Swaps in an antibody Fv against a Bacillota cytoplasmic protein

The target is a cytoplasmic protein from Bacillota, or possibly one domain of it: MMEYIKAHKYSSNHRNQLLRDKKCGCFYCLKIFSPKEIVDWVEDIGGTGICPYCGTDSIISESSGYQITKEFLIEMKNYWFNKNNNE

The starting Fv, with VH and VL each numbered sequentially: VH: QVQLVQSGAEVKKPGSSVKVSCKASGGTSNIRYFSWVRQAPGQGLEWMGWINTYVDYANYAQKFQGRVIITADESSNTAYMELNSLKSEDTAVYYCAKGLIIYSDGIISSYRFAFDIWGQGTMVTVSS VL: DIVLTQTPLSLPVSLGDQASISCRSSQSFLHYKGNTYLHWYLQKPGQSPKLLIYKISKRASGVPDRFSGSGSGTDFTLKISRVEAEDLGVYFCSQGLQGSHVTFGAGTKLELK

Folding the sequences together gives this model.
């Protein structure tokens, strides 16, 4: 399983992680920003951050253990949004 | 409690521009997300775009990209939608709307595209 | 773009009837986050739309419990257990899963026979 597939589980229920982290990124719009910019959350058990730029619940942060780089976010975007998910 | 009050009806000629305002009042905090939705006479609803007022960033539906500009003035809690190069098919009622926000157990949940409050609508008529 | 297809386009009823309105999406969006951002609105003549149901089945504030939403995958339903005069108007489903891609169904007119 590719790392950009495994990383997806770290894009929800992550309010506590986001509040502690200094860097996060959105794998829909590819912006990298501070978690302090997150003002809205999905009501779920752990709180899921909503991207302040595109409005998609697709934020991954450094507490995931994955590097928050544009290249990695592009890989996630291509799998989760831009390609047919036949698998 | 929150109300969205829009500017009045407008009659425009083809090729001109229109700018509709949407002022939020009666709430305890500024509106974070404004969406614009239009409805041509006898037709359904068509989403045009939205703005996140906290980061001052707008997104547009593909159909309107390049013709619509959505802005906000955070100090007055007002959003604006400007539509350029008007055509007769742009005749419609233009609504602003805000997304549902739920407060529960210290958690704020935002459903920016579940529009719980709508403005009264602004009729824009484009005729020669 | 995700297309939402509503059926029927017109639904004649008598007051007190049960009513059922269908919304079918061109793509399943349940698989991305376990959440589905599928919402229902009522627009009465001469009025702005009003939110009835969000996230498939959750009633908005002040919406009577005779309104219920259900569905999964690509098929979603709004049900009215007992139609009242104030329920007449046009019903729209909408989706907003991916940022800048909000779409609405074409609407279903609930009207008296």
């Amino acid at each position: 399983m590719m790392e950009y597939i495994k990383a997806h589980k770290y894009s929800s229920n992550h309010r506590n992680q986001l509040l502690r982290d200094k860097k996060c990124g959105c794998f829909y719009c590819l912006k990298i920003f501070s978690p302090k910019e997150i003002v809205d959350w999905v009501e779920d058990i752990g709180g899921t951050g909503i991207c302040p730029y595109c409005g998609t619940d697709s934020i991954i942060s450094e507490s995931s253990g994955y590097q928050i780089t544009k290249e990695f976010l592009i890989e996630m975007k291509n799998y989760w949004f831009n390609k047919n998910n036949n698998e | 409690q929150v109300q969205l009050v829009q500017s009045g009806a407008e009659v425009k000629k083809p090729g001109s521009s229109v700018k509709v305002s949407c002022k939020a009042s009666g709430g305890t905090s500024n509106i974070r997300y404004f969406s614009w939705v239009r409805q041509a006479p006898g037709q359904g609803l068509e989403w045009m775009g939205w703005i996140n007022t906290y980061v001052d960033y707008a997104n547009y539906a593909q159909k309107f990209q390049g013709r619509v500009i959505i802005t906000a003035d955070e100090s007055s809690n007002t959003a604006y939608m400007e539509l350029n190069s008007l055509k007769s098919e742009d005749t419609a009622v233009y609504y602003c709307a805000k997304g549902l926000i739920i407060y529960s157990d210290g958690i704020i949940s935002s459903y920016r595209f579940a529009f719980d409050i709508w403005g009264q609508g602004t009729m824009v008529t484009v005729s020669s | 773009d995700i297309v939402l297809t509503q059926t029927p386009l017109s639904l004649p009823v008598s007051l007190g009837d049960q009513a059922s309105i269908s919304c079918r999406s061109s793509q399943s969006f349940l698989h991305y986050k376990g959440n589905t951002y599928l919402h229902w609105y009522l627009q009465k003549p001469g009025q702005s739309p009003k939110l009835l149901i969000y996230k498939i089945s959750k009633r908005a504030s002040g919406v009577p419990d005779r309104f219920s939403g259900s569905g999964s995958g690509t098929d979603f339903t709004l049900k009215i257990s007992r139609v009242e005069a104030e329920d007449l108007g046009v019903y729209f489903c909408s989706q907003g899963l991916q940022g800048s891609h909000v779409t609405f169904g074409a609407g279903t007119k609930l009207e008296l026979k």

All structures and binding outcomes here are computed predictions, and none has been measured.

Round 1. The predicted effect of VH I102L and VL Y32F is that binding gets neither stronger nor weaker. The first swap moves a methyl branch in CDR-H3, and the second removes a hydroxyl in CDR-L1. Neither the starting Fv nor this variant settles into a reliable pose on the target, so there are no contacts to compare. The starting design remains the incumbent.

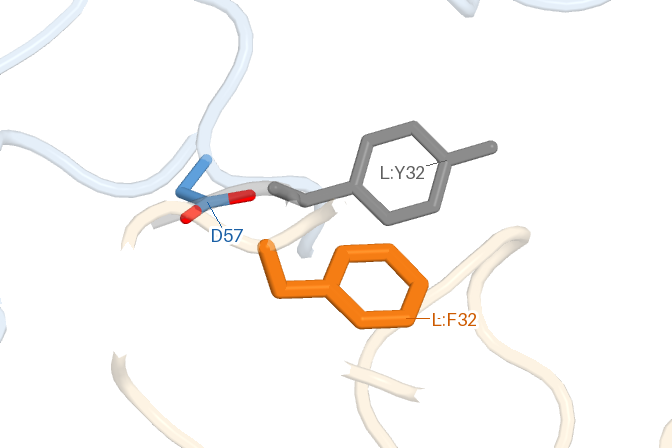
VL Y32F near target D57, with the old binder laid onto the new pose, the old side chain in gray, the new one in orange and the target in blue. Only one of the repeated predictions is pictured each time, with dashes for its possible hydrogen bonds; the text follows the consensus of the predictions, so the two can differ.

Round 2. The variant with VH R32K and VH S110T is compared with the incumbent, and its predicted binding is about equivalent. Lysine keeps the positive charge in CDR-H1, and threonine keeps the hydroxyl in CDR-H3. These conservative changes leave the placement on the target uncertain, and neither is kept.

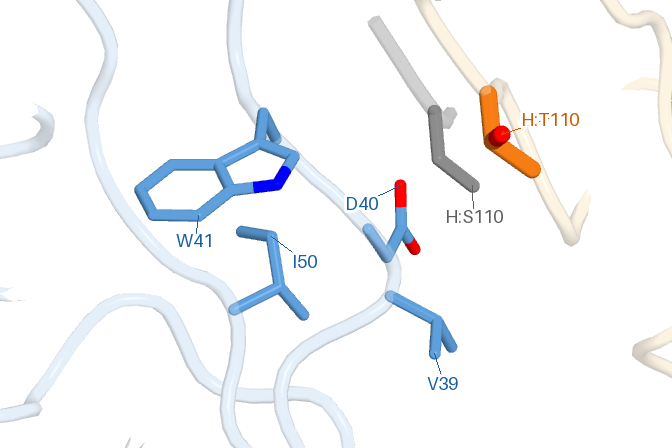
VH S110T with target V39, D40, W41 and I50.

Round 3. For VH Y54R with VH Y57F, the computed verdict is an impaired binder. CDR-H2 trades one aromatic ring for a flexible cation and loses the hydroxyl from another. With no dependable pose before or after, contacts cannot explain the decline or assign it to either swap. The incumbent stays.

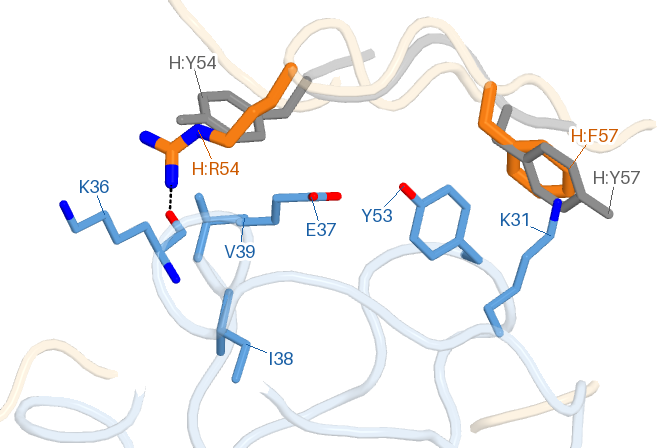
VH Y54R and VH Y57F with target K31, K36, E37, I38, V39 and Y53.

Round 4. The binder is modified through VH Y54N and VL K33N, and its predicted affinity falls. Short, neutral amides replace a ring in CDR-H2 and a positive charge in CDR-L1. Both variants that remove the VH Y54 ring have fared worse, which hints that it is useful, but each includes another swap and neither docks reliably. Both swaps are dropped.

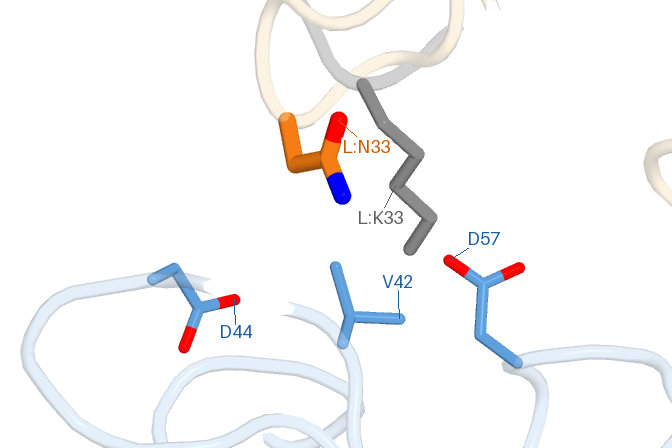
VL K33N with target V42, D44 and D57, the old binder laid onto the new pose.

Round 5. VL G99A is expected to leave binding about where it is. The new methyl group in CDR-L3 rests against target C54, whereas the glycine version has no trustworthy pose. That contact brings no clear predicted gain, so the incumbent keeps its glycine.

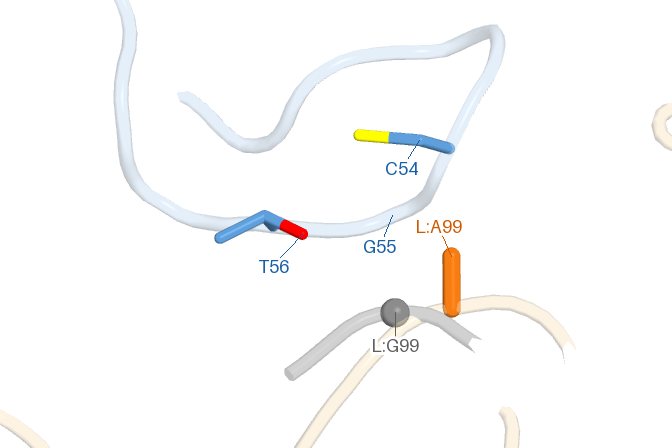
VL G99A with target C54, G55 and T56.

Round 6. Set against the incumbent, the variant with VH R32H, VH Y33L, VH Y57R and VL L97Y is predicted to bind worse. It removes tyrosines from CDR-H1 and CDR-H2, shifts a positive charge from the first loop to the second, and adds a ring to CDR-L3. The pose is again unresolved, so the cause cannot be traced. Nothing carries forward.

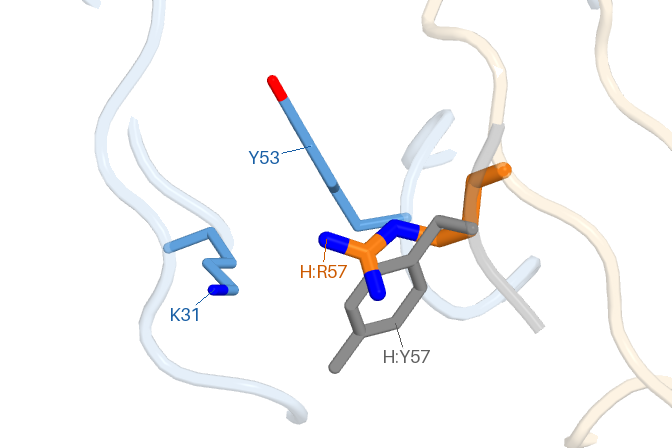
VH Y57R with target K31 and Y53.

Round 7. The entry for VH Y111P, VH R112T, VL H31N and VL K33R reads, by prediction, as a greatly improved binder. A defined pose appears where there was none. In CDR-H3, VH P111 lies against target D40 and I50. In CDR-L1, VL R33 forms a salt bridge with target D57, packs against it, and hydrogen-bonds to its backbone and to target S11. VH T112 and VL N31 make no lasting contact.

Proline may stiffen the long H3 loop, while arginine's flat guanidinium can bridge neighbouring acceptors more readily than lysine's amine. Both are plausible contributors, but no swap is tested alone. All four enter the new incumbent.

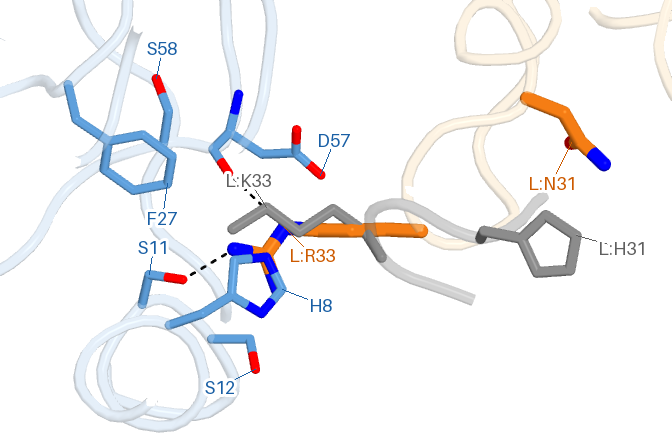
VL K33R and VL H31N with target H8, S11, S12, F27, D57 and S58.

Round 8. With VH I108T, VH S109N, VL Y32L and VL R33E, modelled affinity falls steeply. In the incumbent, VH I108 packs against target W41, while VH S109 hydrogen-bonds to target D40 and the backbone of V39 and pairs its own backbone with that of W41. VL Y32 hydrogen-bonds to target H8 and lies against H8 and F81, and VL R33 holds target D57 and S11.

The variant has no reliable pose at all. Glutamate in place of VL R33 would face a like charge on target D57, an obvious suspect, but the swaps disturb both CDR-H3 and CDR-L1 and cannot be separated. The incumbent stands.

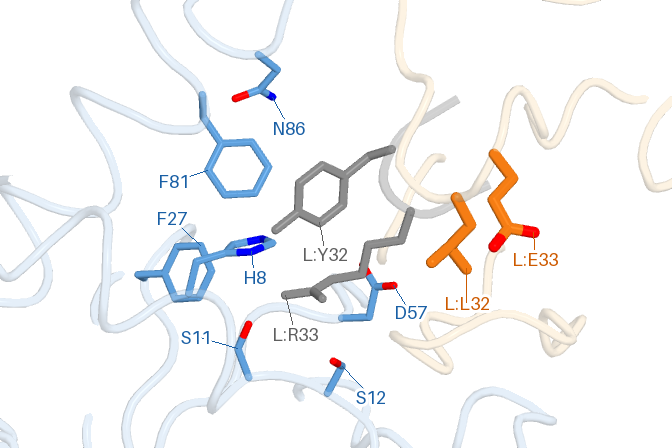
VL R33E and VL Y32L with target H8, S11, D57 and F81 among others, the variant laid onto the earlier design's pose.

Round 9. The likely effect of VH I101L, VL N35Y, VL Y37N and VL G96R is that predicted binding gets stronger. VH L101 packs against target D40, which isoleucine only grazed. In CDR-L3, VL R96 reaches the backbone of target G55 with a hydrogen bond, where glycine had no steady contact. VL Y35 gives up the asparagine's faint touch on target V42 and D57, and VL position 37 has no stable contact either way.

The pose also moves. VL Y32 gains a hydrogen bond to the backbone of target D57, and VL Q98 settles against target Y28. Meanwhile VH I108 leaves target W41, and VH S109 loses its bonds to target V39 and D40. The gain may come from this reseating as much as from any one side chain. The variant becomes the incumbent.

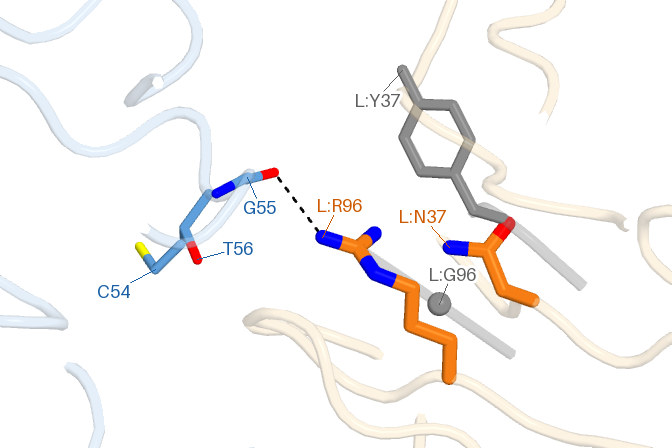
VL G96R and VL Y37N with target C54, G55 and T56.

Round 10. The variant with VH I108T, VL F29L, VL N31S and VL R96E is judged about equivalent to the incumbent in computed binding. The first three positions make no steady target contact before or after. VL E96 loses the arginine's bond to the backbone of target G55, while VL Y35 picks up packing and a hydrogen bond with target D57. Either these changes offset each other or the arginine's bond matters little. Since even a charge reversal is tolerated here, VL R96 looks dispensable, though the incumbent is retained.

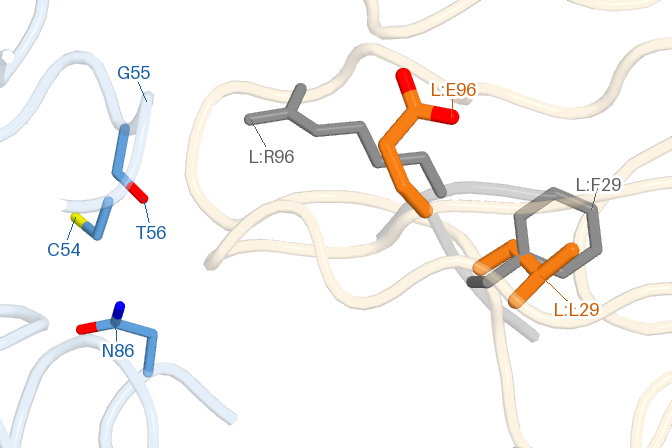
VL R96E and VL F29L with target C54, G55, T56 and N86.

Round 11. For VH W50Q, VH N52V, VH S109R and VL G99M, the predicted verdict is a severely impaired binder. In CDR-H2, glutamine only brushes target C54, where the broad tryptophan ring packed. Valine has no side-chain donor to keep the asparagine's hydrogen bond to the backbone of target P52. VL M99 loses the glycine's backbone bond to target T56 and makes only glancing contact with Y28 and T56.

VH R109 does gain a salt bridge with target D40 and backbone pairing with W41, where serine merely skimmed V42 and E43. As the pose shifts, VH Y54 moves from target E37 to P52, VH S104 meets E43 and VH I108 meets W41, but CDR-H1 loses packing on V39 and D40. The new contacts apparently cannot repay the losses, especially along target residues 52 to 56. No swap is kept.

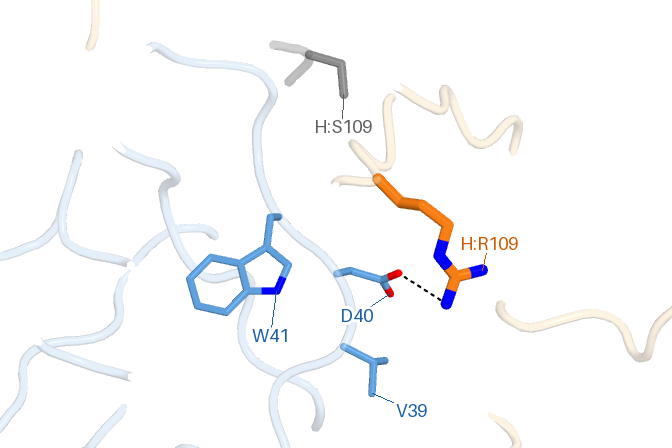
VH S109R with target V39, D40 and W41, the old binder laid onto the new pose.

Round 12. The binder is altered through VL F29L and VL S100A, and its expected affinity rises. VL A100 keeps the serine's backbone-to-backbone hydrogen bond with target C54 and adds packing against that residue. A small nonpolar side chain plausibly suits the cysteine better than a hydroxyl does. VL position 29 has no steady target contact with either side chain, though an indirect effect on CDR-L1 cannot be excluded. Both swaps join the incumbent.

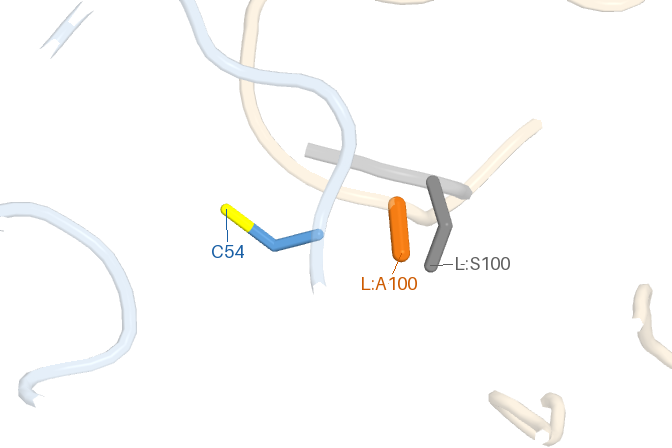
VL S100A with target C54.

Round 13. VH G99M is predicted to make binding stronger. Neither glycine nor methionine has a steady target contact from this position at the base of CDR-H3, so the effect seems indirect. Further along the loop, VH I108 again packs against target W41, and VH S109 recovers its hydrogen bonds to target D40 and the backbone of V39. In exchange, packing is lost between VH L101 and target D40, VH P111 and target D57, and VL A100 and target C54. Methionine may fill space beneath the loop or restrict its motion, favoring a shape that fits target residues 39 to 41. This variant is the new incumbent.

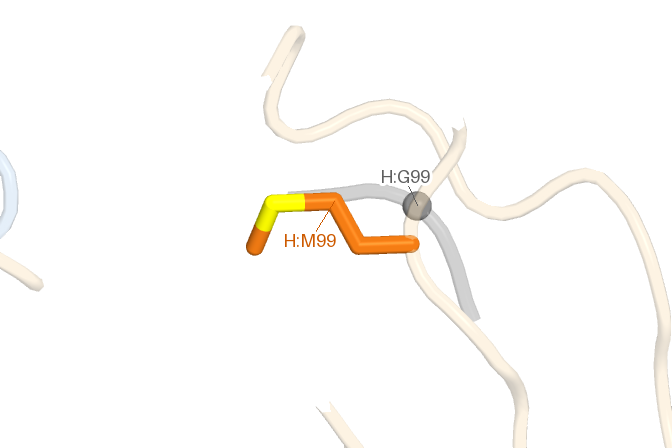
VH G99M, with no target residue close enough to be drawn.

Round 14. Compared with the incumbent, the VH Y54H variant is predicted to bind about equally well. Histidine preserves the tyrosine's packing against target E37 and V39 and adds a hydrogen bond to the backbone of E37. The extra bond brings no clear benefit, which suggests that a flat ring is what mainly counts here. That would also fit the poorer results of the arginine and asparagine variants in rounds 3 and 4. Tyrosine stays.

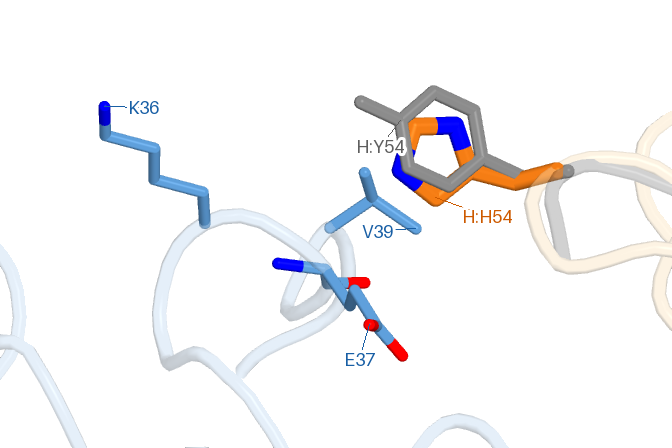
VH Y54H with target K36, E37 and V39.

Round 15. The entry for VH Y33R, VH Y57G, VL Y32E and VL G99S is, by computation, a much weaker binder. VH R33 forms a salt bridge with target D40, replacing the tyrosine's hydrogen bond and packing, but neighbouring VH R32 loses its own bridge to D40 and its packing on V39. Glycine at VH 57 gives up the ring's contact with target K31 and scarcely reaches Y53. VL E32 hydrogen-bonds to target H8 but abandons F81 and the backbone of D57. VL S99 touches target Y28 and loses the backbone bond to T56.

VH W50, VH N52 and VH N59 gain packing on target G55, P52 and C54 respectively, while VH Y54 slips off E37. Removing three tyrosines probably costs too much fitted surface, though their shares are unknown. The incumbent is unchanged.

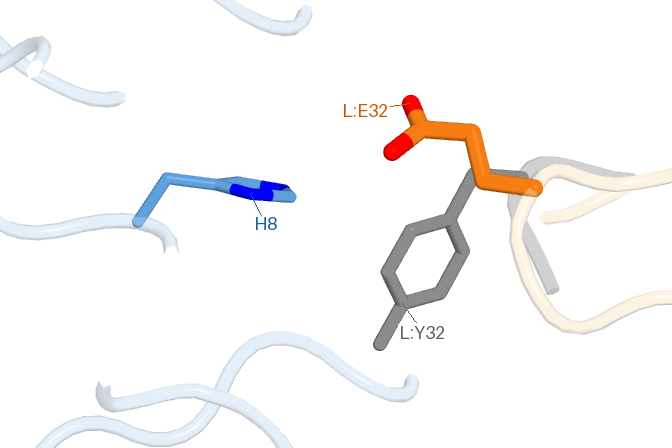
VL Y32E with target H8, the old binder laid onto the new pose.

Round 16. With VH S109Y alone, predicted affinity falls sharply. Backbone pairing with target W41 survives, but the hydrogen bonds to target D40 and the backbone of V39 disappear. Tyrosine also has a hydroxyl, but holds it much farther from the main chain, probably beyond the partners that serine reaches. The asparagine and arginine variants of rounds 8 and 11 agree with a preference for serine, although they include other swaps. Serine is retained.

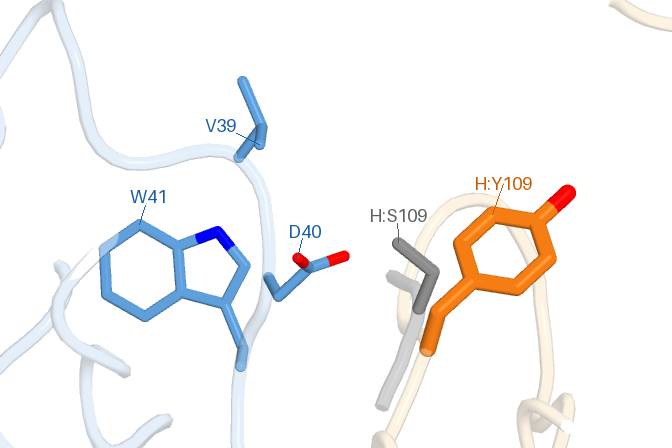
VH S109Y with target V39, D40 and W41.

The best design is the incumbent from round 13, which has a confidently modelled interface and is predicted to bind far better than the start. It carries VH G99M, I101L, Y111P and R112T, together with VL F29L, H31N, K33R, N35Y, Y37N, G96R and S100A.

Its sequence is: VH: QVQLVQSGAEVKKPGSSVKVSCKASGGTSNIRYFSWVRQAPGQGLEWMGWINTYVDYANYAQKFQGRVIITADESSNTAYMELNSLKSEDTAVYYCAKMLLIYSDGIISSPTFAFDIWGQGTMVTVSS VL: DIVLTQTPLSLPVSLGDQASISCRSSQSLLNYRGYTNLHWYLQKPGQSPKLLIYKISKRASGVPDRFSGSGSGTDFTLKISRVEAEDLGVYFCSQRLQGAHVTFGAGTKLELK

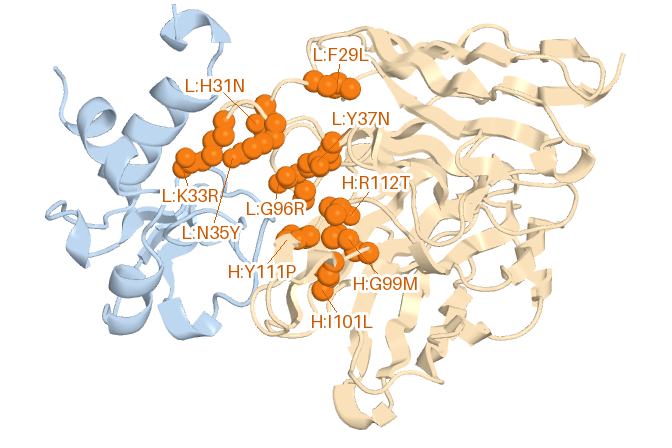
The whole final complex, with the target in pale blue, the binder in pale orange and the side chains that differ from the start as orange spheres.

The predictions favor a binder that grips the target's loops, often by their backbone. Around target V39, D40 and W41, the best-supported choice is a short hydroxyl side chain at VH 109. It is flanked by nonpolar packing from VH I108 and VH P111, while VH R32 supplies a positive charge and VH Y33 a hydrogen-bonding ring to D40. Methionine at VH 99 is favored over glycine, apparently for its support of the loop. Target E37 and V39 accept a ring at VH 54, either tyrosine or histidine.

Along target P52 to T56, the favored design places large aromatics at VH 50 and 57 and hydrogen-bonding amides at VH 52 and 59. Small residues at VL 99 and 100 let the binder's backbone approach closely. Target D57 and S11 are met by arginine at VL 33, with tyrosine at VL 32 covering F81. Most of these preferences rest on grouped swaps and modelled contacts, so they are less certain than those at VH 99 and 109.

The predictions argue against bulk at VH 109 and, more tentatively, against acidic residues at VL 32 and 33 or removing the interface's aromatic rings. They do not favor an added salt bridge or hydrogen bond that comes at the cost of the surrounding fit.